Q: What is the target, and where does the binder sit?

A: It is a glycosyl transferase family 28 C-terminal domain-containing protein from Gammaproteobacteria, possibly a single domain of it. A 65-residue minibinder lies against a site made of largely hydrophobic helix surfaces and neighboring loops. All structures and effects on binding here are computed estimates, untested by experiment.

Q: Here is the target: MIFLTVGTQLPFDRLVRLIDRWAERNPQVKVFAQIGDTDYQPRHFESCTFLDGEAYASAFKKAEFIIAHAGMGTILSALMAAKPVVVFPRVAALGEHRNEHQLATCRKLEGLKGCYIAYEDEQLLTLLDNLQGLEGEQISPYASDQLIDAIDNFIRQP

And here is the starting binder: GRREFLIRMLQVFYYLAMQVRKLKKALREGKITEEEFEYTLNLYVKFMMENFGVDPGFKEFFLNL

How are replacements judged?

A: Each step changes the binder and is compared with the parent sequence, the best design up to that point.

Q: What does Q11->W + G57->Q do?

A: The pair is computed to be unfavorable. Binder Q11 hydrogen-bonds to the backbone of target S140 and Y142, while binder G57 grazes target Q9. The variant cannot be placed reliably. Losing glutamine's bonds may be the cost, but the replacements are not separated.

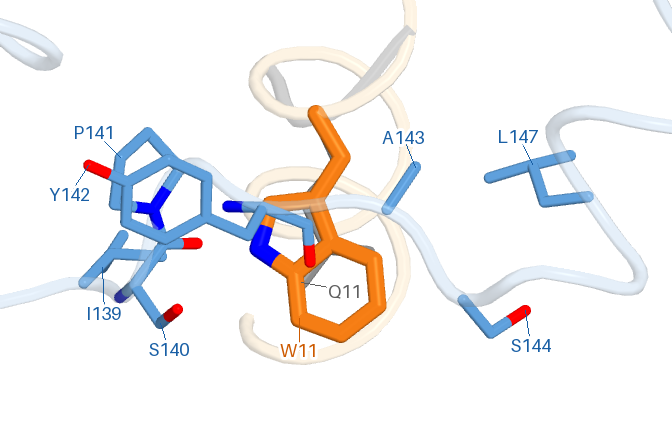
Q11->W is overlaid on the parent's pose near target S140 and Y142, with the old side chain gray, the new orange and target residues blue. The close-ups each come from a single predicted structure, whose polar contacts are dashed; the text follows the consensus of the predictions, so the two can differ.

Q: And D55->N + F58->V?

A: This is also computed to be unfavorable. Binder D55 has no consistent partner, whereas F58 rests against target M72 and G73. Valine may cover that surface poorly, though the variant's placement is uncertain and either replacement could be responsible.

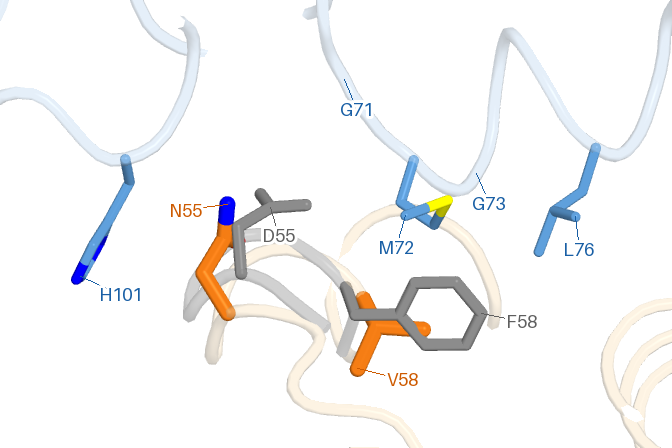
D55->N + F58->V is overlaid on the parent's pose near target M72, G73 and H101.

Q: What about Q11->Y alone?

A: It is computed to be unfavorable, with no dependable binding geometry. Glutamine fits against target P141, Y142 and A143 while its amide bonds to that loop's backbone, an arrangement a bulky ring probably cannot reproduce.

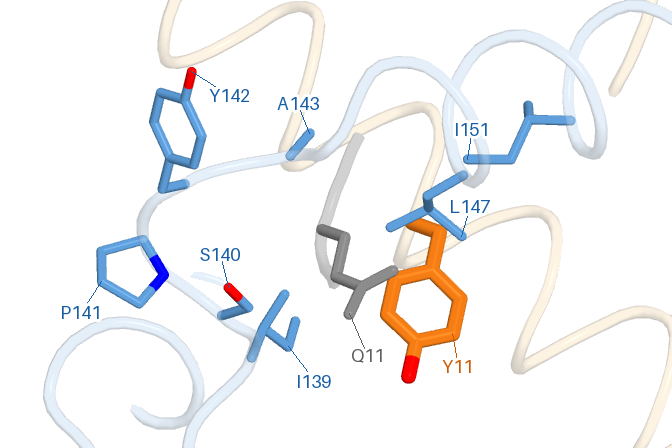
Q11->Y appears beside target S140 through A143.

Q: How does F61->D fare?

A: It is computed to be strongly favorable and enters the parent sequence. Phenylalanine lies against target Y56 and G73. Aspartate instead touches target M72 and hydrogen-bonds to its backbone and to H101. Binder D55 also gains a hydrogen bond to target H101, and binder F13 reaches target G73. This patch seems to suit a small hydrogen-bond acceptor, which may help seat its neighbors.

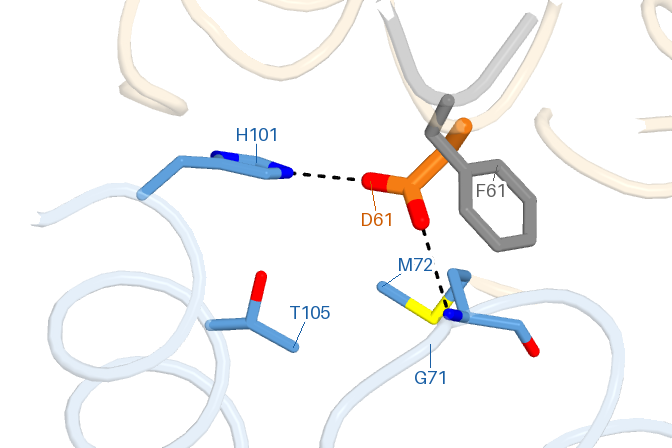
F61->D is shown near target M72 and H101, with the old binder overlaid on the new pose.

Q: What comes of L6->I + V12->A?

A: Together they are computed to be favorable, and both carry forward. Binder I6 keeps leucine's contact with target L112 and adds L109, while the smaller A12 only brushes target L147 and I151. Binder R2 gains a bond to the backbone of target R107, and binder R8 loses target L147. The helix may settle better, but neither replacement can be credited alone.

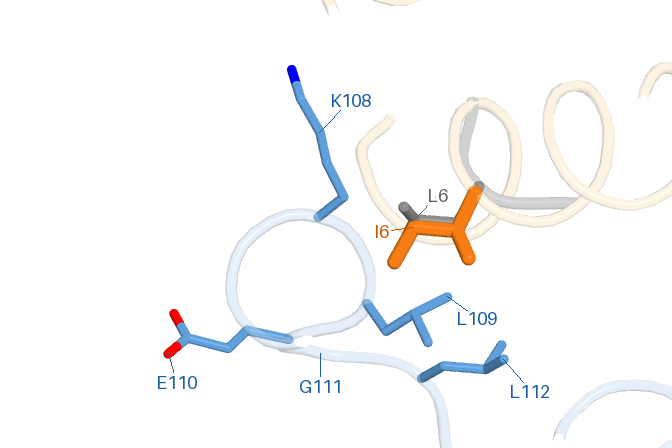
L6->I appears beside target L109 and L112.

Q: Does L43->M matter?

A: It is computed to be neutral, so the parent sequence stands. Methionine retains contact with target I155 and also reaches F154, without evident benefit.

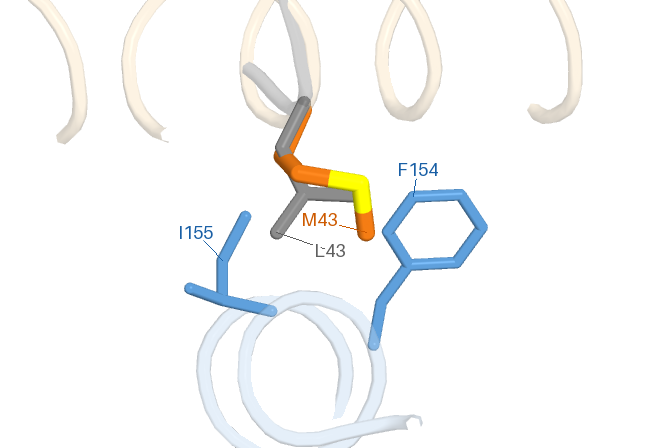
L43->M is shown with target F154 and I155.

Q: And F62->L?

A: This step is computed to be neutral too. Neither side chain steadily touches the target. Contacts from binder Y14 to target M80 and binder N64 to target Q9 disappear at no apparent cost.

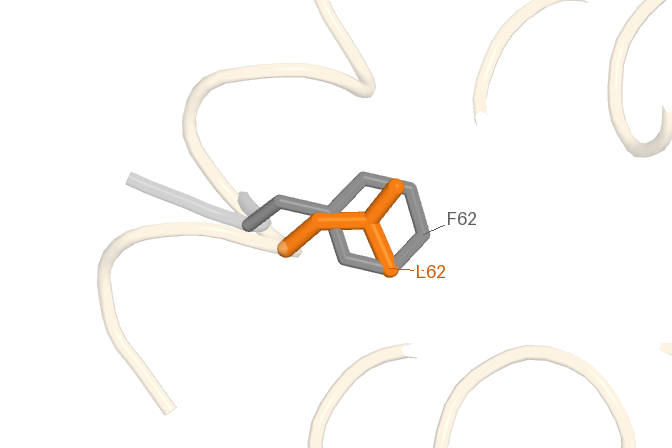
F62->L is shown with no target residue close enough to draw.

Q: What happens with G53->Q?

A: The computed effect is negligible. Both residues hydrogen-bond to target K108 through their own backbone, which plausibly makes the side chain unimportant.

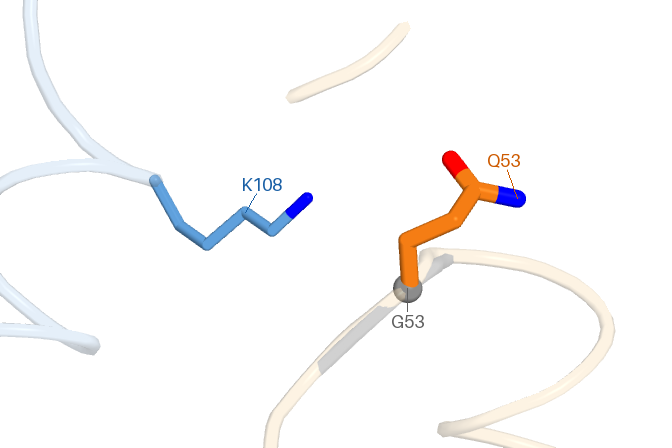
G53->Q appears beside target K108.

Q: How about F52->E?

A: Despite the added charge, it is computed to be neutral. This position also bonds to target K108 through its backbone, before and after. Binder R8 regains target L147, and binder M9 shifts from target K108 to M72.

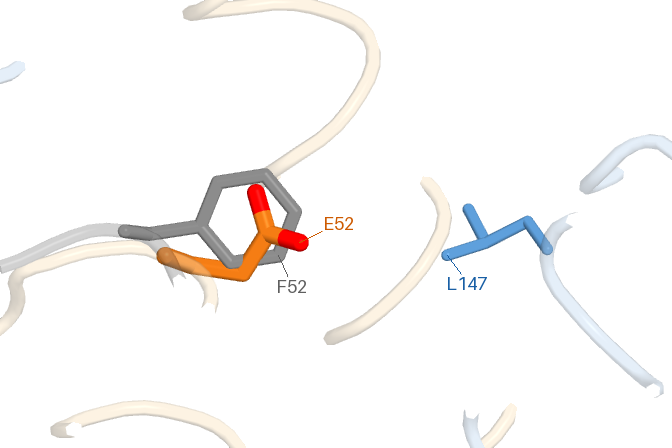
F52->E is shown with target L147.

Q: What does R2->H do?

A: It is computed to make little difference. Arginine hydrogen-bonds to the backbone of target R107 and E110, and histidine keeps only the E110 bond.

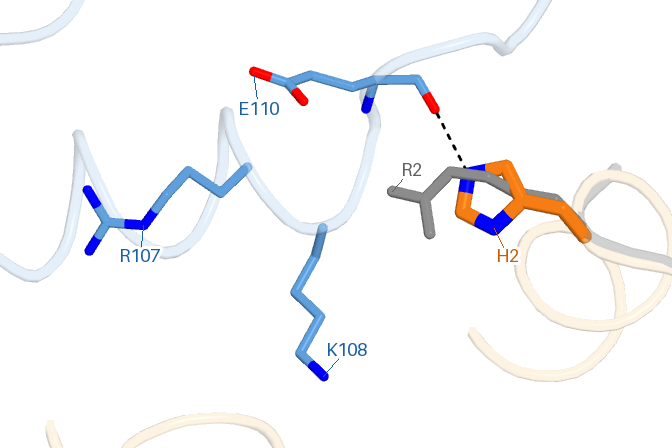
R2->H appears near target R107, K108 and E110.

Q: And R2->A?

A: That is likewise computed to be neutral. Alanine has no lasting target contact, which suggests that arginine's bonds are dispensable, perhaps because water satisfies those backbone groups equally well. The parent sequence keeps R2.

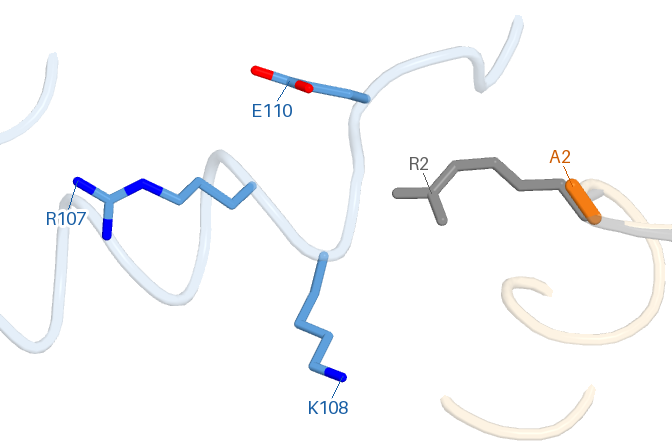
R2->A appears near target R107, K108 and E110.

Q: What is the effect of F58->L?

A: The replacement is computed to be neutral. Phenylalanine in this parent touches target M72 and H101, and leucine only H101. Binder F13 loses target G73 and L76, while binder L10 and F47 gain target L109 and A150 respectively, possibly compensating.

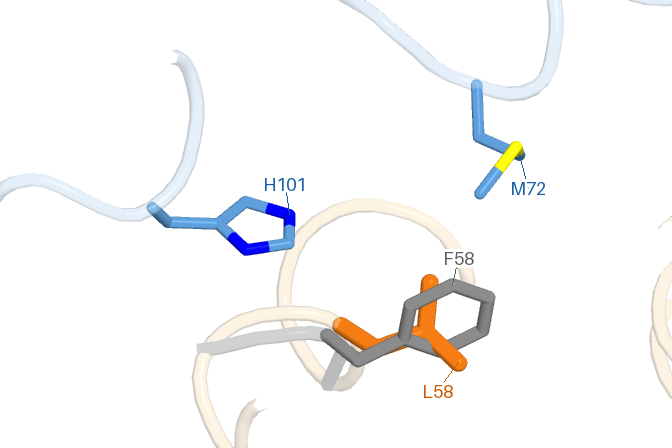
F58->L is shown with target M72 and H101.

Q: Does E50->L change anything?

A: Its computed effect is neutral. Either side chain lies against target F154, so the contact probably relies on carbon atoms more than charge. Binder F47 adds target A150.

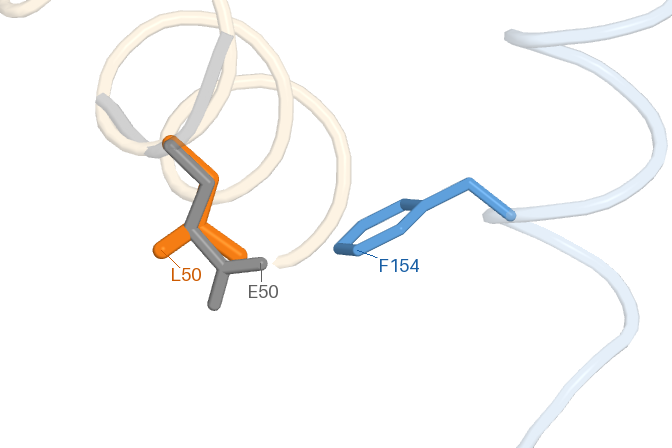
E50->L appears beside target F154.

Q: What about K46->L + F47->E?

A: This pair is computed to be unfavorable. Binder position 46 still touches target F154, and position 47 still touches target I151 and F154, so lost partners do not explain it. Putting a carboxylate against nonpolar side chains is a likely penalty, although the step does not isolate it.

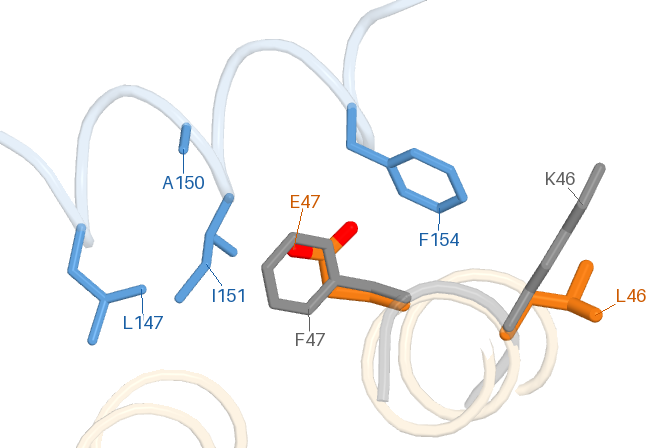
K46->L + F47->E is shown near target I151 and F154.

Q: How does Y14->R fare?

A: It is computed to be neutral. Arginine keeps tyrosine's contacts with target L76, M80, P141 and Y142, presumably using its long carbon stem in place of the ring. Binder Q11 loses target P141, while binder F47 gains target A150.

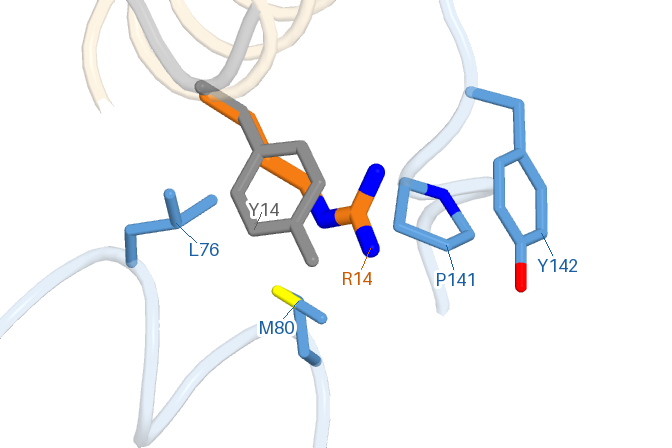
Y14->R appears among target L76, M80, P141 and Y142.

Q: And E60->T?

A: No clear change is computed. Glutamate's hydrogen bond to target H97 gives way to one from threonine's backbone to target Q9. Binder F52 and G53 lose their bonds to target K108, perhaps offset by new packing from binder M9 and V54.

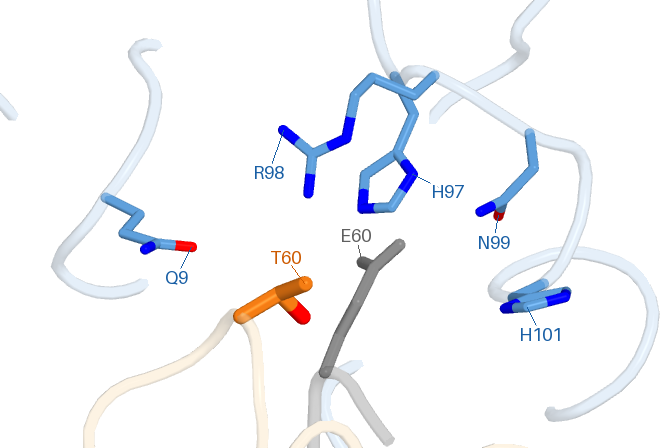
E60->T is shown near target Q9 and H97.

Q: What comes of I7->T + F58->I?

A: The combination is computed to be neutral and is not kept. Threonine loosens the contact with target I139, while isoleucine preserves those with target M72 and H101. Binder position 58 apparently does not need a ring.

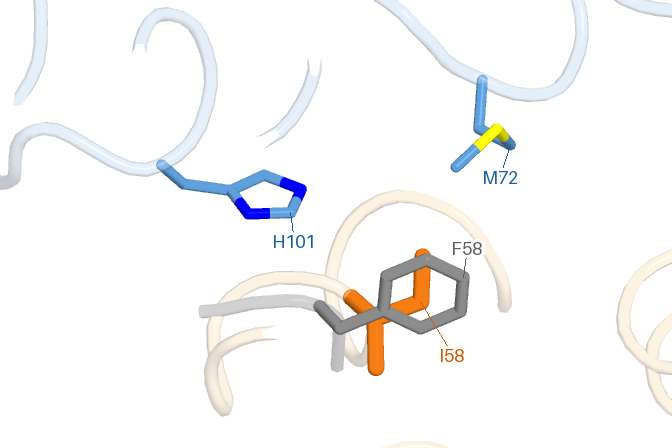
F58->I appears beside target M72 and H101.

Q: What does L16->I do?

A: It is computed to be favorable and joins the parent sequence. Both isomers touch target I151, but the surroundings shift: binder Y15, Y44 and F47 gain target D152, I151 and A150 respectively, while binder F13 loses target G73. Branching nearer the backbone may let the neighbors fit this target helix more closely.

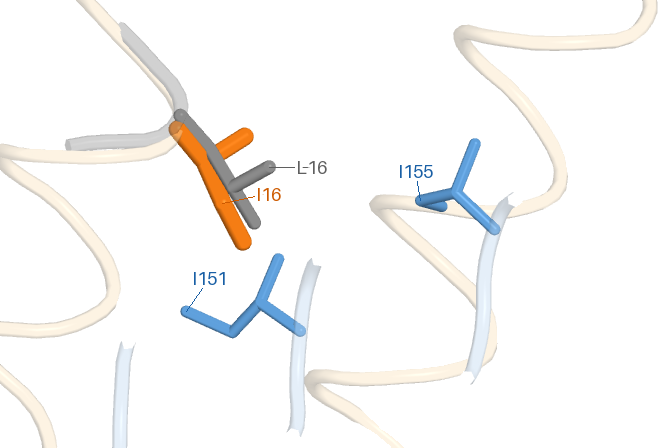
L16->I is shown with target I151 and I155.

Q: And L10->P + V54->I?

A: This step is computed to be strongly unfavorable. Binder position 10 moves from target M72 to L76, while position 54 only skims target K108 either way. Binder R3 loses its salt bridge to target E137, and binder I7 loses target I139. Proline lacks the backbone hydrogen a helix needs and probably distorts the first helix, though it is not tried alone.

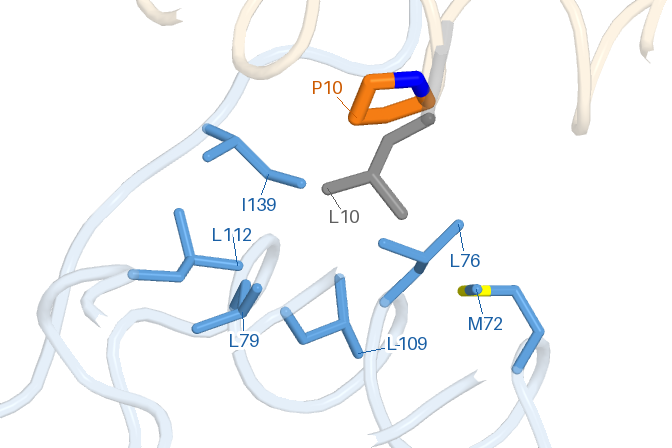
L10->P appears near target M72, L76 and I139.

Q: Which design is best overall?

A: The one carrying L6->I + V12->A + L16->I + F61->D is computed to be far more favorable than the start, with a confidently predicted interface. Its sequence is: GRREFIIRMLQAFYYIAMQVRKLKKALREGKITEEEFEYTLNLYVKFMMENFGVDPGFKEDFLNL

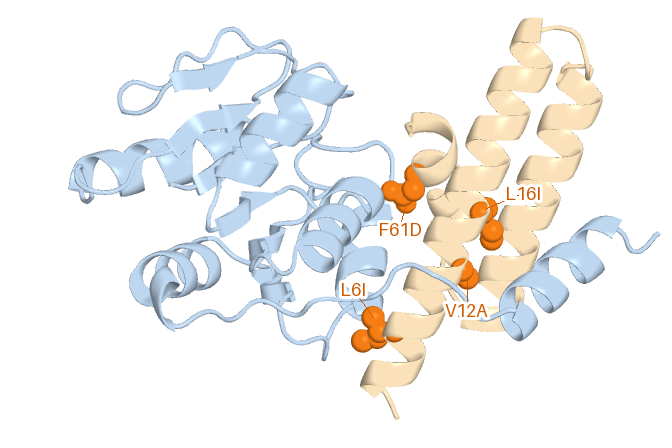
The whole complex shows the target in pale blue, the binder in pale orange and side chains differing from the start as orange spheres.

Q: What does this target want from a binder?

A: The predictions favor well-placed polar groups around a hydrophobic center. The clearest cases are aspartate at binder position 61, bonding to target M72 and H101, and glutamine at binder position 11, bonding to the backbone of target S140 and Y142. Along the target helix bearing I151 and F154, they favor nonpolar side chains such as binder I16 and probably F47. Binder I6 and A12 are favored as a pair.

Binder positions 2, 14, 43, 50, 52, 53, 60 and 62 tolerate the replacements tried, and 58 accepts leucine or isoleucine. The predictions argue against aromatic rings at 11 and, from paired replacements only, against proline in the first helix, negative charge at 47, and N55 together with V58.